# Mutating a minibinder against a Noviherbaspirillum translational machinery protein

The target was a translational machinery protein from Noviherbaspirillum, possibly just one domain of it.

Target sequence: MPSNQVVVWIDYDQACVSRFDSARVKTETIKTYAPAAGASKTVRSIIAPDTARYFDDIARSISDADGILIVGPGFERLELLVHLRKGYPDVADRILALETVDDPSEEAMVPWAKKHFSDSPLPA

Starting binder, 66 residues: QRRRGESAEEFFEKAFAILEDIQEEKKSESQPRVKRYIRLLLQSVKDEEDPEEFRELRRRAEKILQ

Modelled complex:
């Protein structure tokens, strides 16, 4: 039935949006607008508008999803949740869970998708 | 890129701040939406090793849902 389930793995530098269609997983990468990881940490700390643009890109990518998991290793899971609650409440209503996941690979997302999207047909 | 400087204490500081935001929003939000945000928040910190902070966060969350 629902064939439009997504897992968003997010950290400071990028978000990997994995879309689970009945037979396939398709992954899109959304890069942050913040300076590269080798840049000064002070500059990165000051640039809040770039973080908002990054979260806005993620929000638009997942705006049509029927169910959403937000996963990742750090604070960005919580920060994305707050951003979506404030600016995209209809999208936020479709978030099913937040989980701690260090590995950004598609292979790592499959078990979490199976756990939280149990009513959807997932690839075997 | 690994997490840096993210201790259980830092996660719970952010979680408490978010719970305060939810408490303010309760006045204009539906009860099911408030309950869901609280559940997601508690899930986000369940793997952090600080049982005192988790108990306090849950205690405050339960009061908001009363």
């Amino acid at each position: 039935m629902p064939s439009n389930q997504v897992v968003v793995w997010i950290d400071y530098d990028q978000a990997c949006v994995s879309r689970f269609d009945s037979a396939r997983v398709k992954t899109e990468t959304i890069k942050t607008y913040a300076p590269a990881a080798g840049a000064s940490k002070t500059v990165r700390s000051i640039i809040a508008p770039d973080t908002a643009r990054y979260f806005d890109d993620i929000a638009r990518s997942i705006s049509d999803a029927d169910g959403i998991l937000i996963v990742g290793p750090g604070f960005e899971r919580l920060e994305l949740l707050v951003h979506l609650r404030k600016g995209y409440p209809d999208v936020a209503d479709r978030i099913l869970a937040l989980e701690t996941v260090d590995d950004p690979s598609e292979e790592a997302m499959v078990p979490w998708a199976k756990k939280h999207f149990s009513d959807s047909p997932l690839p075997a | 890129q690994r997490r840096r400087g993210e201790s259980a204490e830092e996660f719970f500081e952010k979680a408490f701040a978010i719970l305060e935001d939810i408490q303010e929003e309760k006045k204009s939000e539906s009860q099911p939406r408030v309950k869901r945000y609280i559940r997601l928040l508690l899930q986000s910190v369940k793997d952090e090793e600080d049982p005192e902070e988790f108990r306090e966060l849950r205690r405050r969350a339960e009061k908001i849902l009363q």

The site included a target helix bearing Phe75, Leu78, Val82 and Arg85, the nearby Asp93, and a stretch from Ile95 to Thr100 that runs into a strand. Two binder helices lay against it. Nothing was measured in a lab: every structure and outcome here was computed. Each mutant was built on the current lead, the best binder so far, and compared with it.

## Arg3Tyr, Arg33Met, Arg36Asn

The predicted interaction between the target and this mutant suffered badly. Binder Arg3 and Arg36 had hydrogen-bonded to the target backbone at Pro73 and Ile95, while Arg33 paired with target Asp93. Without these arginines the binder could not be placed reliably, and the starting design stayed the lead.

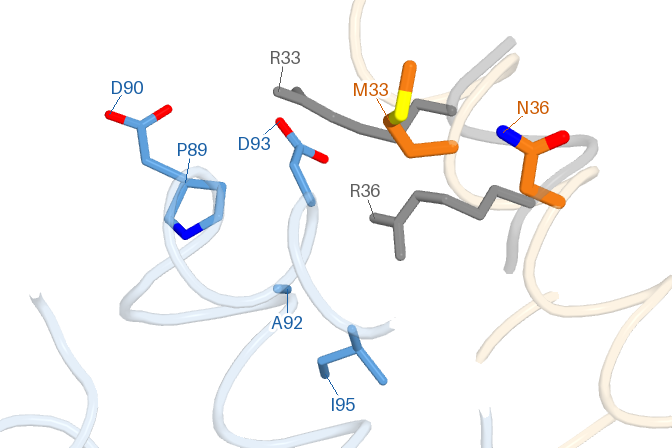
Arg33Met and Arg36Asn overlaid on the earlier pose near target Asp93 and Ile95, with old side chains gray, new ones orange and target residues blue. Only one of the repeated predictions is pictured each time, with dashes for its possible hydrogen bonds; the discussion ignores those that don't recur across predictions.

## Arg3Tyr, Glu6Met

With these mutations applied, predicted binding was roughly maintained, and the lead stood. Tyr3 only grazed target Pro73, but binder Arg4 moved in against it. Met6 still touched target Phe75 and removed a negative charge near target Glu76. This tolerance hinted that the previous loss came from positions 33 or 36.

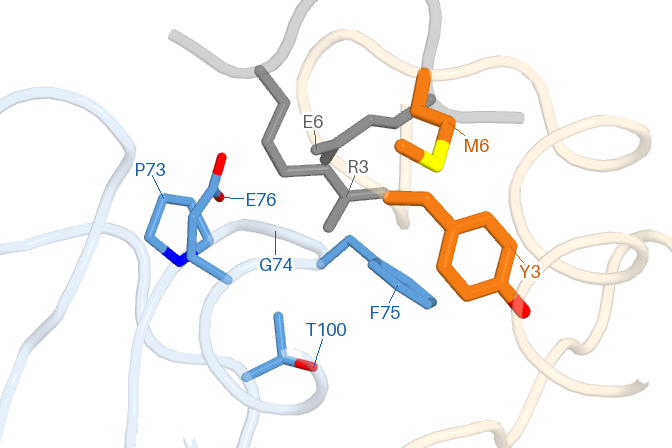
Glu6Met and Arg3Tyr beside target Pro73, Phe75 and Glu76.

## Arg3Glu, Arg39Ser

From what the model said, this pair likely diminished binding. Neither new residue held a steady contact, so hydrogen bonds to the target backbone at Pro73 and Leu96 were gone. Serine was probably too short to replace Arg39 in the latter.

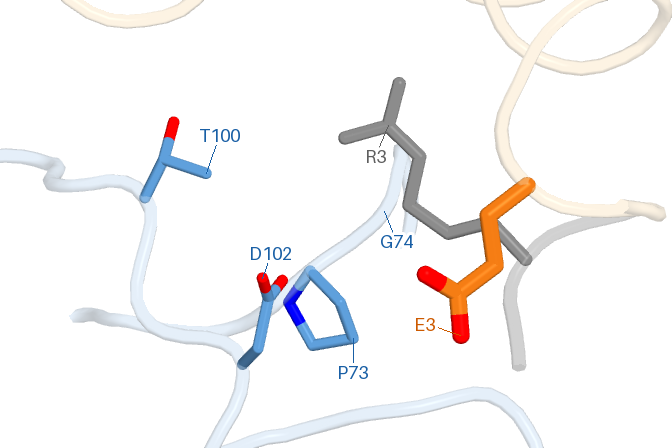
Arg3Glu near target Pro73 and Gly74.

## Glu25Thr, Arg33His, Lys46Ser

The computed verdict on this trio was a large loss. The original residues had formed salt bridges with target Arg85, Asp93 and Glu99, respectively. Shorter, largely uncharged replacements could not reproduce those pairings, which may explain why no dependable pose emerged.

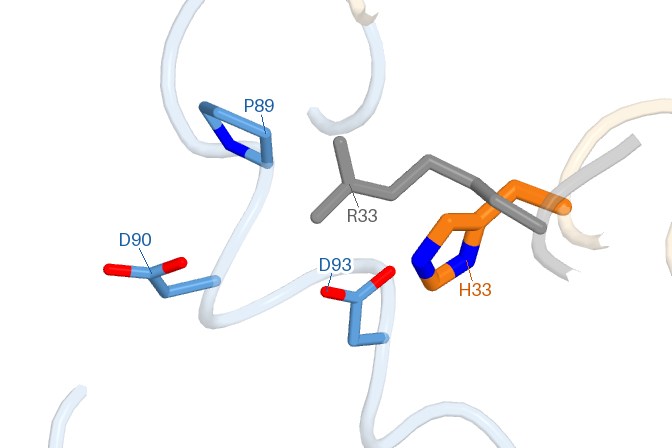
Arg33His overlaid on the earlier pose near target Asp90 and Asp93.

## Glu10Gln, Lys46Gly

Per the model, these mutations probably impaired recognition of the target. Gln10 lost hold of target Phe75, and Gly46 had no side chain to pair with target Glu99. Binder Gln43 also lost its hydrogen bond to target Leu98, suggesting that the end of the second helix had loosened.

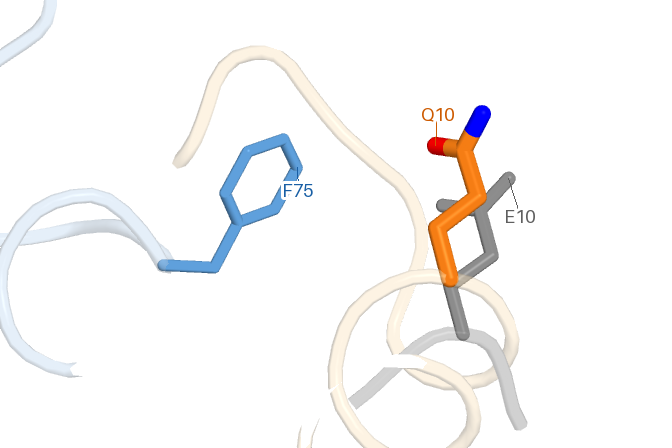
Glu10Gln beside target Phe75.

## Tyr37Asp, Leu40Met

The modelled interaction with the target suffered. Asp37 added a salt bridge to target Arg85, but Met40 kept only target Leu81 and Ile95, whereas leucine had also reached Ala97 and Leu98. The binder shifted, and its first helix lost contacts with target Gly74 and Phe75. The new charge pair apparently could not offset the poorer packing.

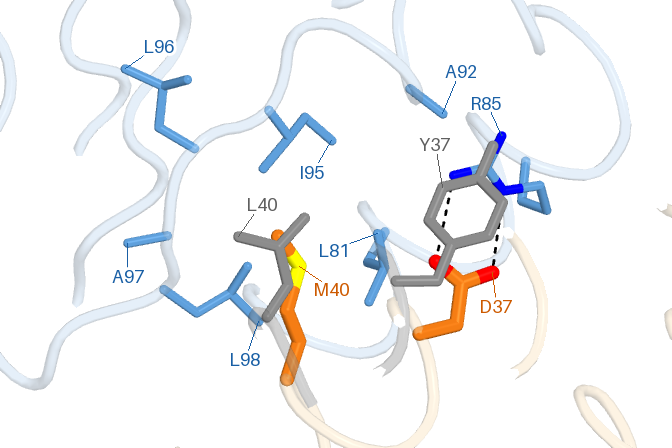
Leu40Met and Tyr37Asp near target Leu81, Arg85 and Leu98.

## Ile18Val, Arg33Ile, Arg39Lys

With this set applied, binding was presumably much reduced. No trustworthy pose remained to inspect. Ile18 had rested on target Leu78 and Val82, and valine offers one carbon less. Ile33 could not form a salt bridge with target Asp93, and Lys39 lacked the arginine group that may have reached the target backbone.

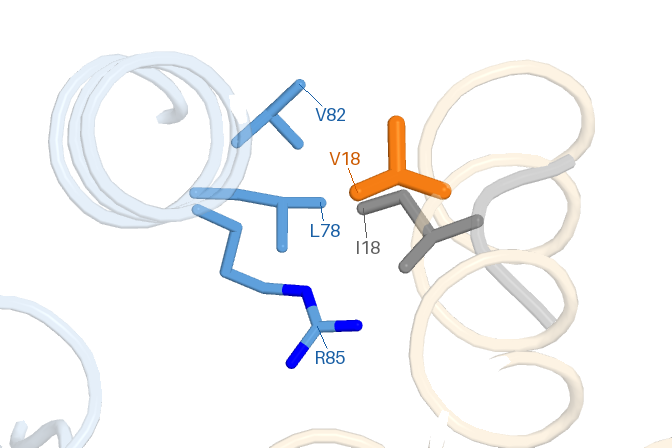
Ile18Val near target Leu78 and Val82.

## Gln1Pro, Glu10Asp, Glu29Leu

From what the model said, these mutations likely enhanced binding, and the mutant became the current lead. Their own contacts explained little: Pro1 had no steady partner, Asp10 only brushed target Phe75, and Leu29 grazed target Arg85. However, the unchanged binder Asp21 gained salt bridges to target Arg85 and Lys86, so the benefit may have been indirect.

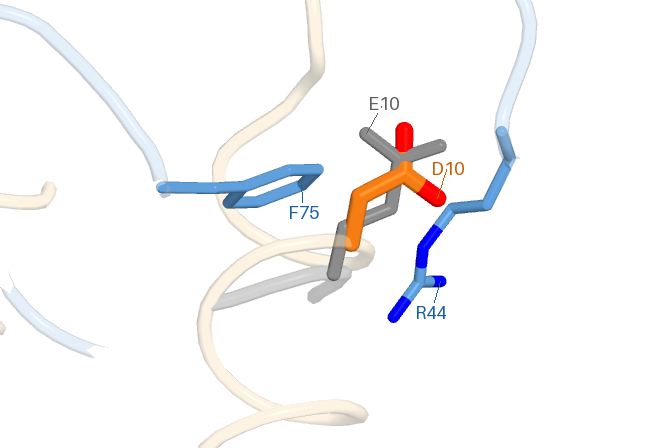
Glu10Asp with target Arg44 and Phe75.

## Arg33Tyr, Tyr37Phe

The computed verdict here was a heavy loss. Arg33 had bridged target Asp90 and Asp93 in the current lead, while Tyr33 merely leaned on Asp93. Phe37 added contacts with target Leu81 and Val82, but the binder moved and its Asp21 lost both salt bridges. Extra hydrophobic contact seemed a poor trade for those charge pairs.

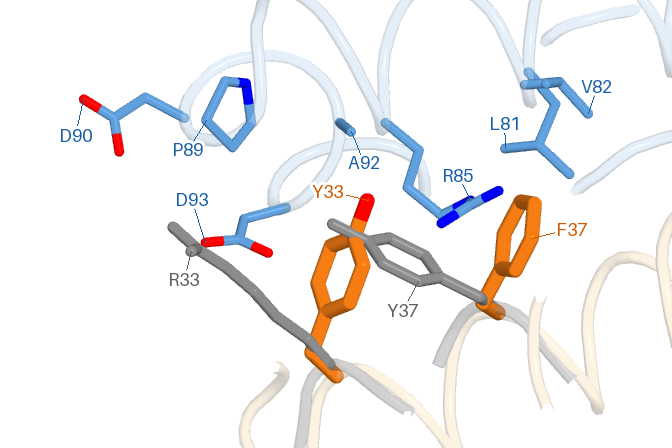
Tyr37Phe and Arg33Tyr near target Val82, Arg85 and Asp93.

## Asp10Ser, Leu40Ala, Gln43Met

Per the model, this trio probably impaired recognition severely. The binder had no reliable placement. Leu40 had sat among target Leu81, Ile95, Ala97 and Leu98, where alanine would likely leave a cavity. Met43 lacked the amide suited to bonding with the target's Leu98 backbone, while Asp10 had made little contact to begin with.

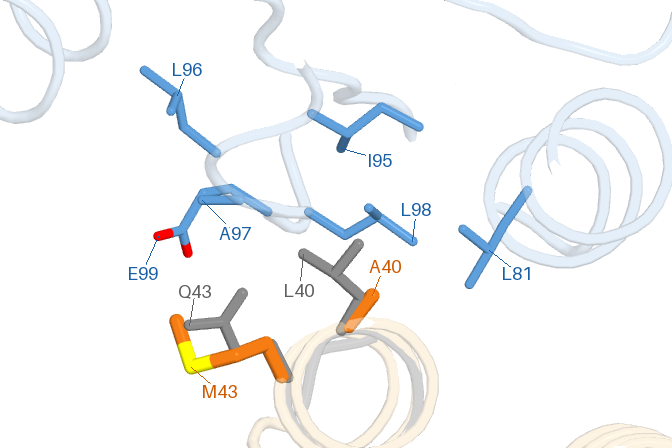
Leu40Ala and Gln43Met overlaid on the earlier pose near target Leu81, Ile95 and Leu98.

## Arg2Gln, Arg33Lys, Arg36Phe

The predicted interaction suffered greatly. Gln2 lost a faint contact with target Pro73, and Lys33 paired with target Asp93 but not Asp90. Phe36 lay against target Asp93 and Ile95 but could not hydrogen-bond to their backbone as arginine had. The pose shifted and binder Arg39 let go of target Leu96, so keeping a positive charge at 33 was apparently not enough.

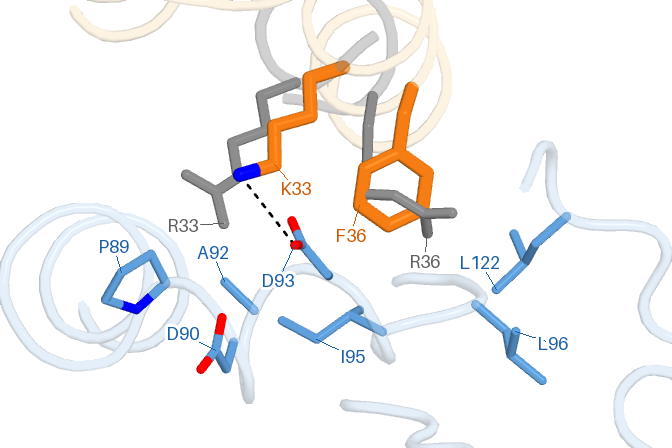
Arg36Phe and Arg33Lys near target Asp90, Asp93 and Ile95.

## Phe11Met, Lys14Phe

With this pair applied, binding was presumably enhanced, and the mutant took over as the current lead. Met11 kept the contacts with target Gly74, Phe75 and Leu78. Phe14 gave up lysine's salt bridge to target Glu79, but still touched Phe75, Leu78 and Glu79 and now reached target Val43. A ring plausibly covered this mostly greasy patch better, though neither mutation was tested alone.

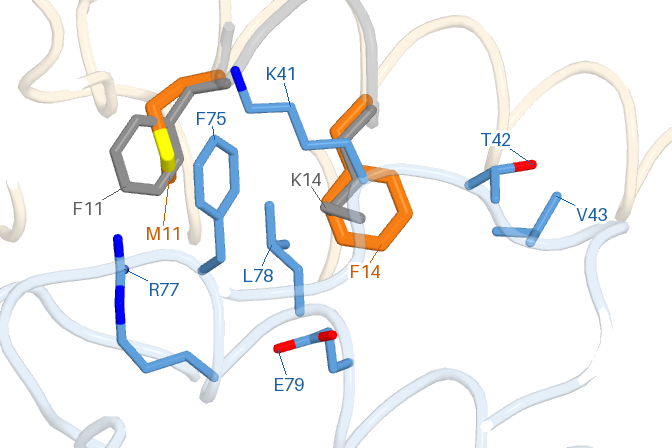
Lys14Phe and Phe11Met near target Val43, Phe75 and Leu78.

## Ile18Leu, Glu25Val

From what the model said, these mutations likely diminished binding. Ile18 had touched target Val43, Leu78 and Val82, but the differently branched leucine kept only Val82. Val25 gave up salt bridges to target Arg85 and Lys86, and binder Asp21 lost Lys86 too.

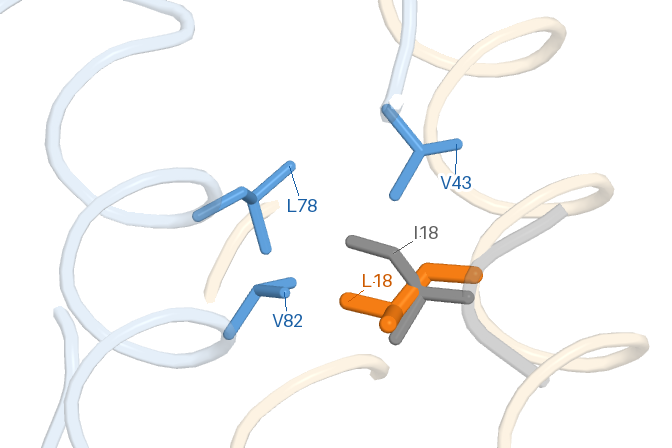
Ile18Leu with target Val43, Leu78 and Val82.

## Glu6Thr, Arg33Met, Lys46Arg

The computed verdict was a large loss. Thr6 made only slight contact with target Phe75, and Arg46 preserved the salt bridge to target Glu99. Met33 touched target Asp93 with no charge to offer, making it the likeliest culprit. The binder shifted, and its Gln43 lost the hydrogen bond to target Leu98.

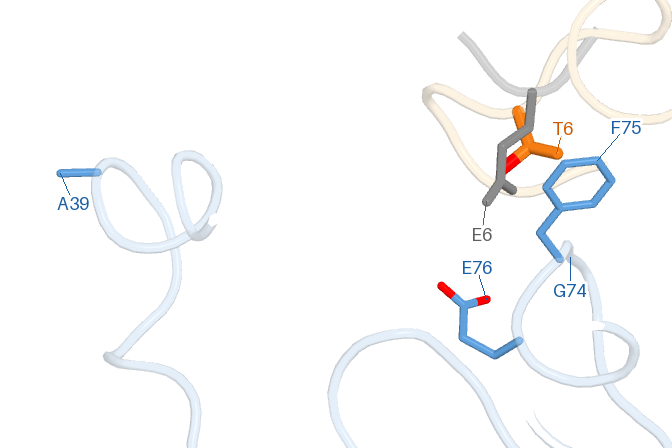
Glu6Thr near target Phe75 and Glu76.

## Tyr37Leu, Arg39Tyr, Ser44Trp

Per the model, this set probably did major harm to recognition. No credible pose was found. Ser44 had fitted against target Leu78 and Leu98, where tryptophan may simply have been too big. The other mutations replaced the ring resting on target Arg85 and the arginine bonded to target Leu96.

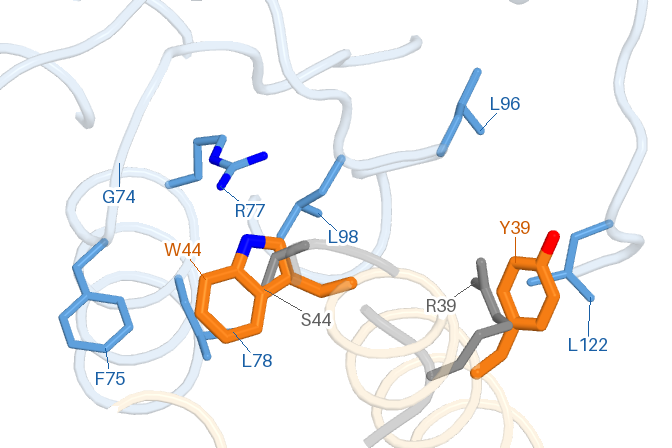
Ser44Trp and Arg39Tyr overlaid on the earlier pose near target Leu78, Leu96 and Leu98.

## Phe14Leu, Glu25Lys

The predicted interaction was essentially unaffected, and the current lead stood. Leu14 kept target Phe75 and Leu78 but lost Val43 and Glu79. Lys25 replaced two salt bridges with a like charge near target Lys86. The contacts did not explain this tolerance, but it suggested that Ile18Leu had mattered more than Glu25Val earlier.

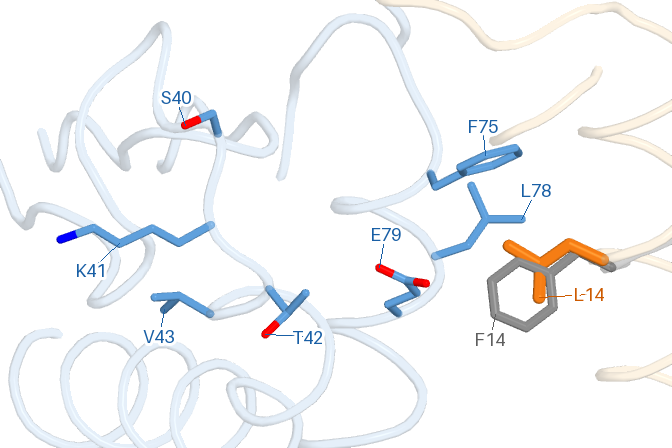
Phe14Leu near target Val43, Phe75 and Leu78.

## Glu6Arg, Asp21Gln

With these mutations applied, binding was presumably reduced. Arg6 gained a hydrogen bond to the target's Pro73 backbone and removed the like charge near target Glu76. Gln21, however, traded contact with target Val43 and salt bridges to Arg85 and Lys86 for a hydrogen bond to Arg85, which probably outweighed that gain.

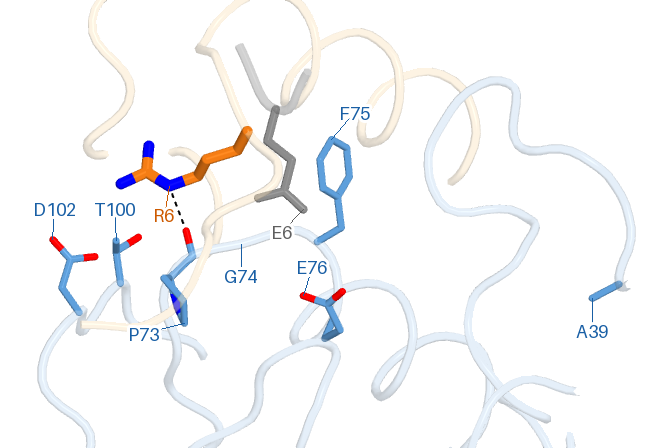
Glu6Arg near target Pro73, Phe75 and Glu76.

## What this target wants from a binder

The best design carried Gln1Pro, Glu10Asp, Phe11Met, Lys14Phe and Glu29Leu, and was predicted to bind far better than the start, with a confidently modelled interface.

Final sequence: PRRRGESAEDMFEFAFAILEDIQEEKKSLSQPRVKRYIRLLLQSVKDEEDPEEFRELRRRAEKILQ

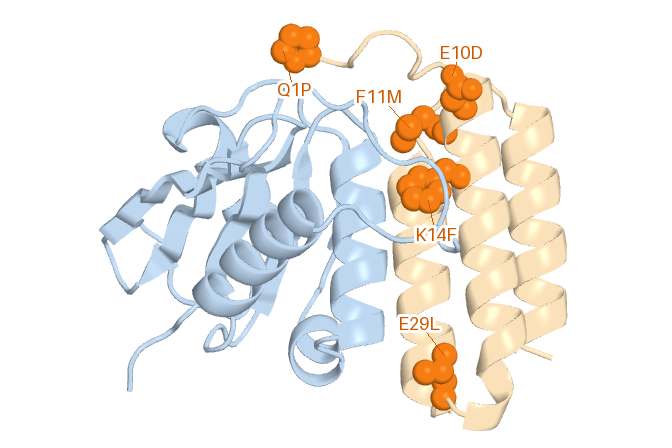
The final complex, with the target pale blue, the binder pale orange and the changed side chains as orange spheres.

Mutations always came in groups, so advice on single positions is inference. On the binder's first helix, the predictions favored hydrophobic side chains at 11, 14 and 18 over target Val43, Phe75, Leu78 and Val82. Methionine suited 11, phenylalanine or leucine suited 14, and isoleucine suited 18. They also favored an acid at 21 facing target Arg85 and Lys86, while the charge at 25 looked negotiable.

On the second helix, they favored Leu40 in the hydrophobic patch around target Leu81 and Leu98, Tyr37 against target Arg85, and a small residue at 44. Arg36, Arg39 and Gln43 supplied hydrogen bonds to the target backbone from Asp93 to Leu98, and a positive residue at 46 met target Glu99. The most consistent signal was Arg33 facing target Asp93: every mutant that replaced it was predicted to be far worse.

The predictions argued against removing those arginines, shrinking or reshaping Ile18 and Leu40, crowding position 44, or chasing one new contact at the cost of the overall pose.